The target is a VOC domain-containing protein from Chloroflexota, possibly a single domain of it: MPVLGISYVAVWSKNLAANRHVFANVLELPISYEDENIVVFETDGAQLVLQRATGADEHLDGTIQFGFHVTELEEVTRALIEAGQTIELDREELGMKQRVTVLRLSSGQSVEFIGE

The starting binder is a nanobody (VHH): QVQLVESGGGLVQAGGSLRLSCAASGRTSSLKIMGWFRQAQGKEREFVATIRLDDGSTYYTNSVKGRFTISRDDATNTVYLQMNSLKPEDTAIYYCAASRRNRPFLGYFPENMLYWGQGTQVTVSS

The site lies mostly on the target's strands. It combines aromatic and aliphatic residues, including Tyr8, Trp12, Tyr33, Val40, Leu89 and Val100, with acids such as Asp35, Asp57, Glu92, Glu93 and Glu112. The nanobody meets it mainly through its CDR3 loop. Residues are numbered sequentially along each chain, without an antibody numbering scheme.

All structures and binding outcomes here come from computation, not measurement. Each candidate carries one or more swaps in the binder and is compared with the reference, the best design up to that point.

The first candidate combines p.Arg100Gln, p.Gly107Leu and p.Glu111Asp in CDR3. Arg100 lies against target Leu89 and forms a salt bridge with Glu92, Gly107 has no steady contact, and Glu111 only grazes target Leu94. With these swaps, the binder likely ranks below the reference. No reliable pose emerges. Losing the salt bridge is a plausible cause, but the swaps cannot be separated here.

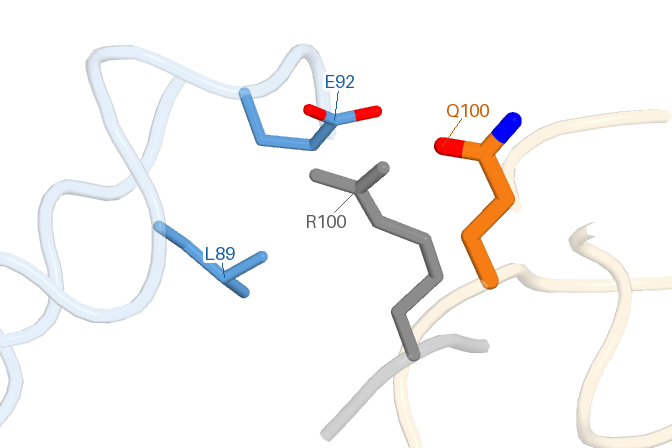
The p.Arg100Gln swap near target Leu89 and Glu92, with the old side chain gray, the new one orange and target residues blue. Throughout, dashed lines are the polar contacts of just the one model drawn; the description keeps to bonds found in a majority of the models.

The next candidate combines p.Arg101Tyr, p.Pro104Ser and p.Glu111Asp. Arg101 touches target Leu89 and pairs with Glu112, Pro104 has no steady partner, and Glu111 brushes Leu94. The set is a large predicted gain for binding and becomes the reference.

Tyr101 rests on target Leu89, Val100, Val102 and Glu112, and hydrogen-bonds to that glutamate. Ser104 meets target Trp12, while Asp111 touches Met96 and makes a backbone hydrogen bond with Gly95. Binder Arg100 leaves Leu89 and adds a salt bridge to Glu93. A ring with a polar tip seems well suited to a greasy patch beside an acid, though this candidate alone cannot assign the credit.

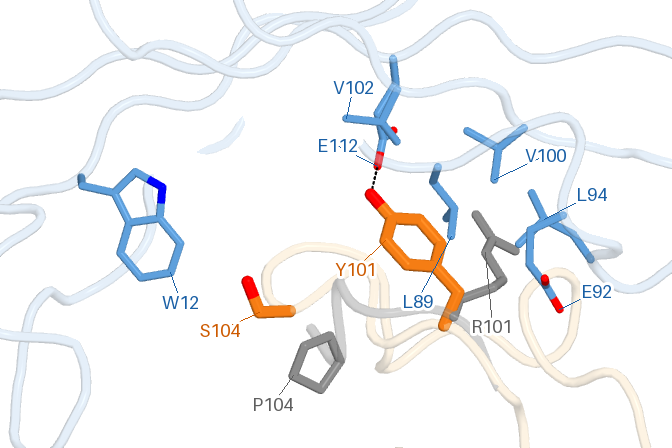
The p.Arg101Tyr and p.Pro104Ser swaps, old binder overlaid on the new pose, near target Trp12, Leu89, Val100, Val102 and Glu112.

Then comes p.Phe109His, at a CDR3 ring that leans on target Tyr33. Assuming the binder acquires it, the complex is predicted to be much less stable. The variant has no dependable placement on the target. Histidine is smaller and more polar than phenylalanine, and probably covers this hydrophobic spot poorly.

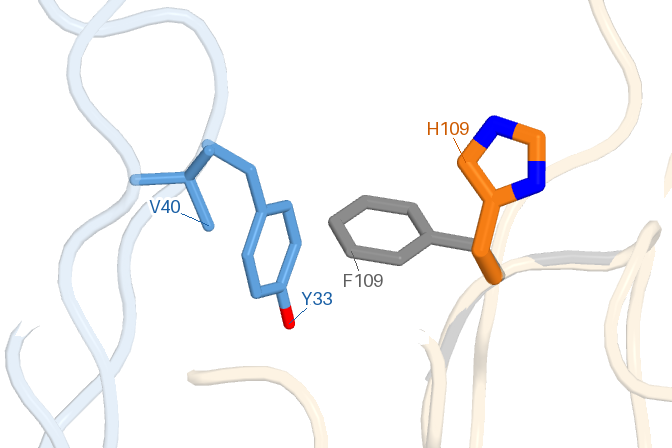
The p.Phe109His variant overlaid on the earlier pose, beside target Tyr33 and Val40.

Another candidate joins p.Tyr101Glu, p.Tyr108Phe and p.Leu114Met. Tyr101 occupies the patch by target Val100 and Glu112, Tyr108 contacts target Tyr33 and Ile38, and Leu114 touches target Glu93. The computed binding call is a large loss, and the pose becomes uncertain. The chief suspect is Glu101, which would replace a ring with a negative charge next to target Glu112, although the other swaps may contribute.

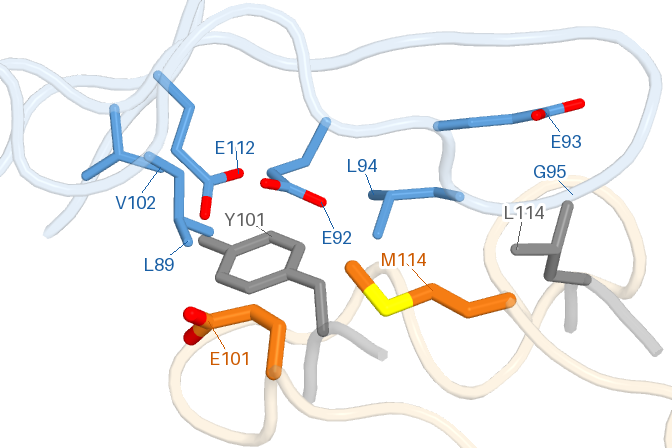
The p.Tyr101Glu and p.Leu114Met swaps near target Leu89, Glu93, Val102 and Glu112.

The swap p.Tyr108Arg changes the residue lying against target Tyr33 and Ile38. With it, the binder likely ranks above the reference, and it is carried forward. Arg108 keeps both contacts and adds a salt bridge to target Asp35. Its long carbon chain apparently stands in for the ring while its charged tip reaches the acid.

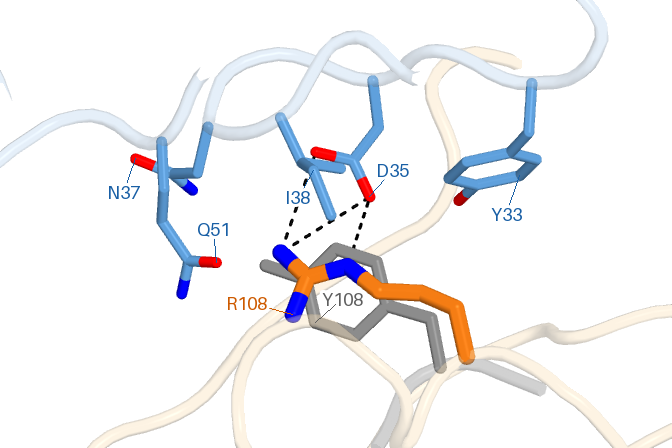
The p.Tyr108Arg swap among target Tyr33, Asp35 and Ile38.

In p.Asn112Gly, the outgoing CDR3 asparagine only skims target Gly95. The swap is predicted to be binding-neutral, so the reference stays. Gly112 makes the same faint contact, and binder Phe105 loses touch with target Gln51. The asparagine side chain seems to offer the target little directly.

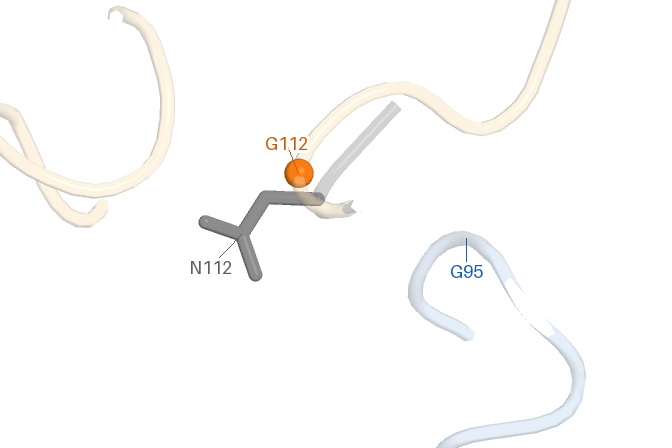
The p.Asn112Gly swap beside target Gly95.

The following candidate carries p.Tyr101Arg, p.Phe105Leu and p.Arg108Asn. Tyr101 covers its hydrophobic patch, including target Leu94, and bonds to Glu112. Phe105 sits against target Tyr8, Ile38, Val49 and Gln51, and Arg108 pairs with target Asp35. With all these swaps, the modelled complex is much less stable, and no trustworthy pose is found. Removing both rings and the Asp35 partner probably strips away too much, but the blame cannot be divided.

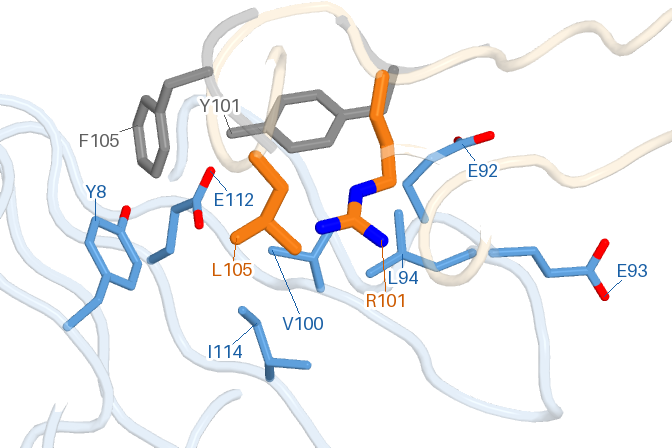
The p.Tyr101Arg and p.Phe105Leu swaps overlaid on the earlier pose, near target Tyr8, Leu94, Val100 and Glu112.

The swap p.Phe105Tyr adds a hydroxyl to the ring that touches target Tyr8, Ile38, Val49 and Gln51. The predicted binding call is essentially no change, and Phe105 stays. Tyr105 keeps Ile38 and Val49, gives up Tyr8 and Gln51, and gains Val40 and a hydrogen bond to Gln47. Binder Thr61 also bonds to target Tyr33. The exchange appears to balance out.

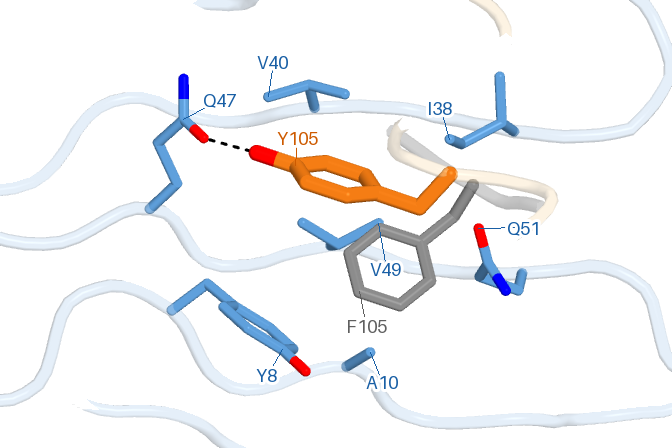
The p.Phe105Tyr swap among target Tyr8, Ile38, Val40, Gln47, Val49 and Gln51.

Next is p.Ser104Glu, where the serine hydrogen-bonds to target Gln51 in the current reference. With glutamate, the binder likely ranks far below the reference, and it finds no convincing pose. A charged group may be costly to bury near target Trp12, especially on an already acidic surface.

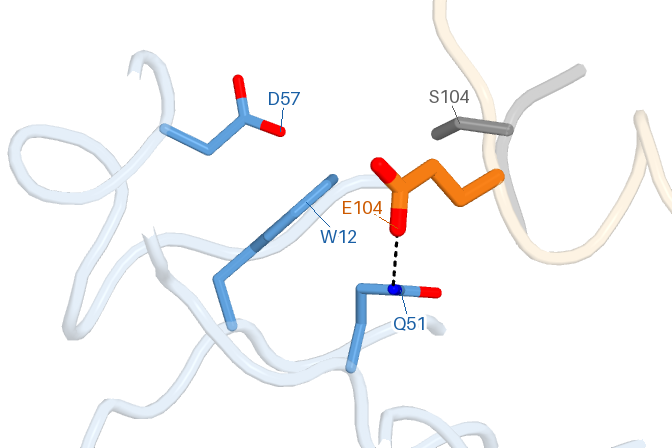
The p.Ser104Glu swap near target Trp12, Gln51 and Asp57.

Now p.Tyr101Arg is tried alone, replacing the ring that contacts target Leu89, Leu94, Val100, Val102 and Glu112. It is a large predicted loss for binding. Arg101 forms a salt bridge with Glu112 and still touches Leu94 and Val100, but loses Leu89 and Val102. Binder Arg103 and Arg100 lose their salt bridges to target Glu112 and Glu93 respectively, and binder Asp55 comes close to the like-charged target Asp57.

Arginine thus seems to cover the patch less well while displacing a neighbor from the same acid. This reversal suggests that Tyr101 supplies much of the earlier gain.

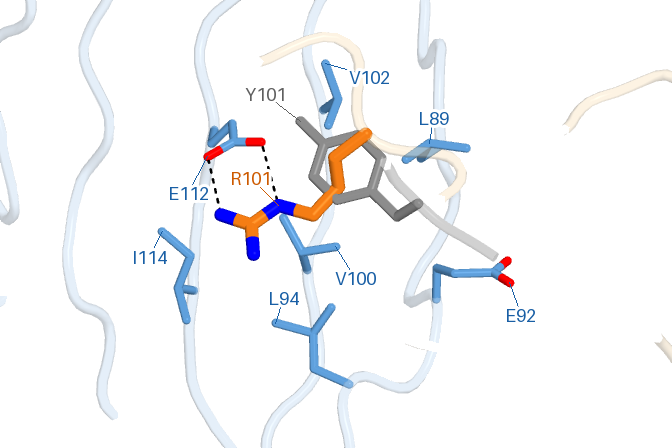
The p.Tyr101Arg swap among target Leu89, Leu94, Val100, Val102 and Glu112.

The swap p.Asp111Glu restores the starting residue where aspartate touches target Met96 and bonds to the backbone of Gly95. Assuming the binder acquires it, the complex is expected to be about as stable as before, and Asp111 is retained. Glu111 makes the same contacts. Because the hydrogen bond joins two backbones, side-chain length probably matters little.

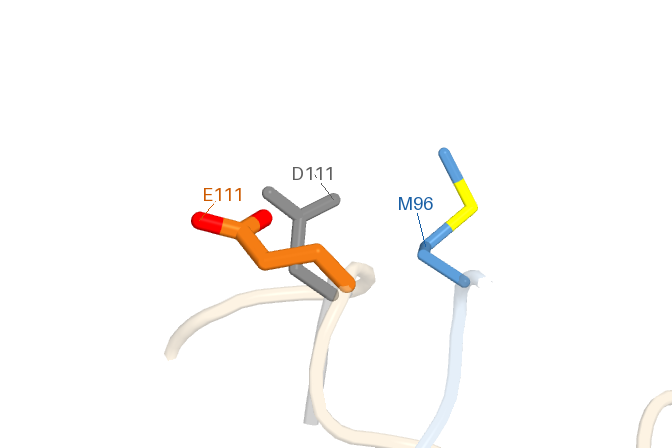
The p.Asp111Glu swap beside target Met96.

The swap p.Phe109His returns, now with Arg108 next door and Phe109 still resting on target Tyr33. The computed binding call is a large loss, again without a credible pose. The same result in both backgrounds supports a need for a nonpolar ring here.

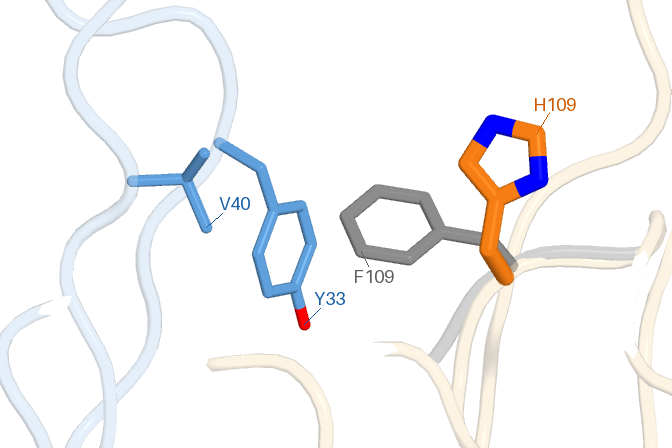
The p.Phe109His variant laid over the earlier pose, with target Tyr33 and Val40.

A further candidate combines p.Tyr59Leu, p.Arg103Val and p.Phe105Trp. Tyr59, in CDR2, touches target Asn37 and hydrogen-bonds to Asp57. Arg103 lies along target Leu94 and pairs with Glu112, while Phe105 sits by target Ile38 and Val49. With these swaps, the binder likely ranks far below the reference, and its placement is unresolved. Leucine and valine cannot make those polar bonds, and tryptophan may be too bulky, but none is tested alone.

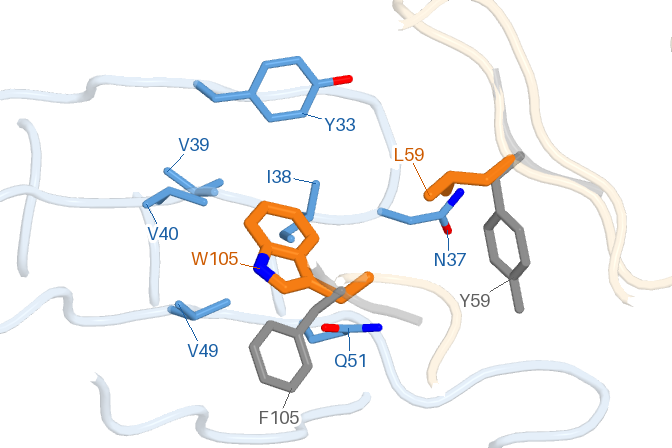
The p.Phe105Trp and p.Tyr59Leu swaps overlaid on the earlier pose, near target Asn37, Ile38, Val40 and Val49.

The swap p.Ser104Ile replaces the serine that bonds to target Gln51. It is a predicted gain for binding and becomes the reference. Ile104 nestles against target Tyr8, Ala10 and Trp12. Binder Phe105 shifts to Val40 and away from Tyr8, Ile38 and Gln51, and binder Thr61 bonds to target Tyr33. Filling this hydrophobic spot seems worth more than the serine's hydrogen bond, which also fits the poor showing of glutamate.

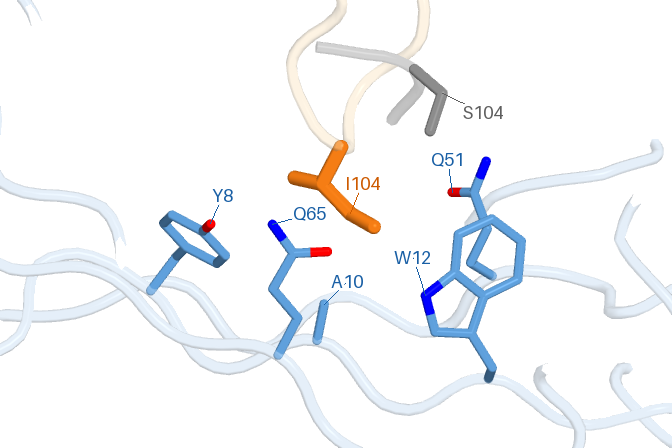
The p.Ser104Ile swap near target Tyr8, Ala10, Trp12 and Gln51.

The swap p.Asn112Gly is tried on this reference, where the asparagine has no steady target contact. Assuming the binder acquires it, the modelled complex is less stable. Gly112 has no steady contact either. Binder Ile104 loses target Trp12, while Asp111 regains its backbone bond with target Gly95. Direct contacts do not explain why a formerly neutral swap now costs something, but glycine may loosen the loop that positions Ile104.

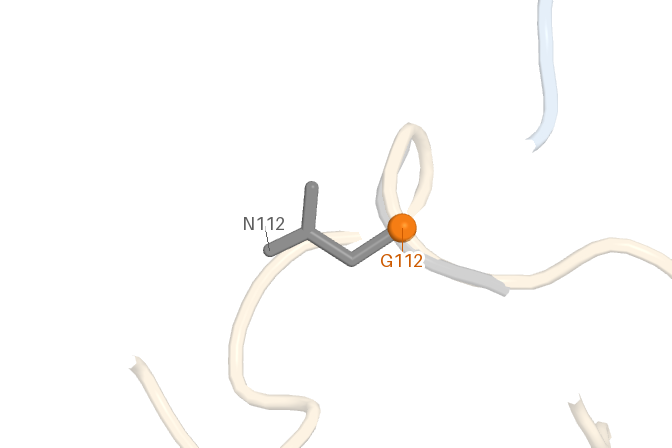
The p.Asn112Gly swap, with no target residue near enough to draw.

The swap p.Arg100Gln is tested alone, at an arginine that forms salt bridges with target Glu92 and Glu93. The predicted binding call is a large loss. Gln100 makes no steady contact, binder Tyr59 loses its bond to target Asp57, and binder Arg103 leaves target Ile114. The positive charge probably anchors this part of CDR3, consistent with the first candidate.

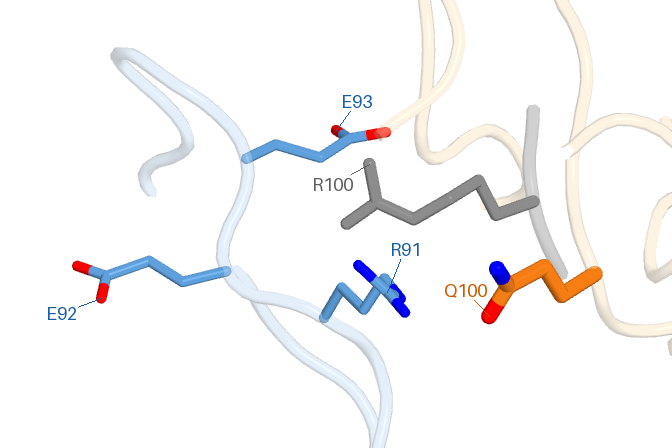
The p.Arg100Gln swap near target Arg91, Glu92 and Glu93.

The best design overall carries p.Arg101Tyr, p.Pro104Ile, p.Tyr108Arg and p.Glu111Asp relative to the start. It is predicted to bind far better than the starting nanobody, with a confidently modelled interface.

Its sequence is: QVQLVESGGGLVQAGGSLRLSCAASGRTSSLKIMGWFRQAQGKEREFVATIRLDDGSTYYTNSVKGRFTISRDDATNTVYLQMNSLKPEDTAIYYCAASRYNRIFLGRFPDNMLYWGQGTQVTVSS

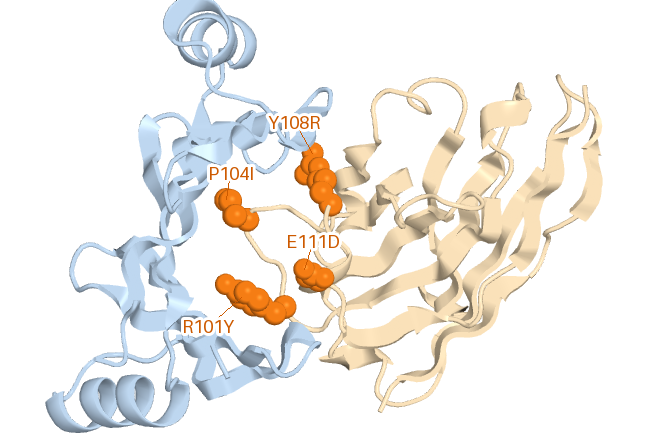
The final complex, with the target pale blue, the binder pale orange and side chains that differ from the start as orange spheres.

For this target, the predictions favor a CDR3 that covers the hydrophobic patches and brings arginines to the surrounding acids. Binder position 101 prefers tyrosine, spanning target Leu89, Leu94, Val100 and Val102 while bonding to Glu112. Position 104 prefers a nonpolar residue such as isoleucine against target Tyr8, Ala10 and Trp12, and position 109 prefers phenylalanine against target Tyr33 and Val40. Arginine suits position 100, facing target Glu92 and Glu93, and position 108, facing Asp35. Binder Arg103, Arg52, Tyr59 and Lys65 provide further polar links, though their individual worth is untested.

Position 105 accepts phenylalanine or tyrosine, and position 111 either acid. The predictions argue against glutamate at 104 and probably at 101, arginine at 101, glutamine at 100, histidine at 109, and glycine at 112 once Ile104 is in place.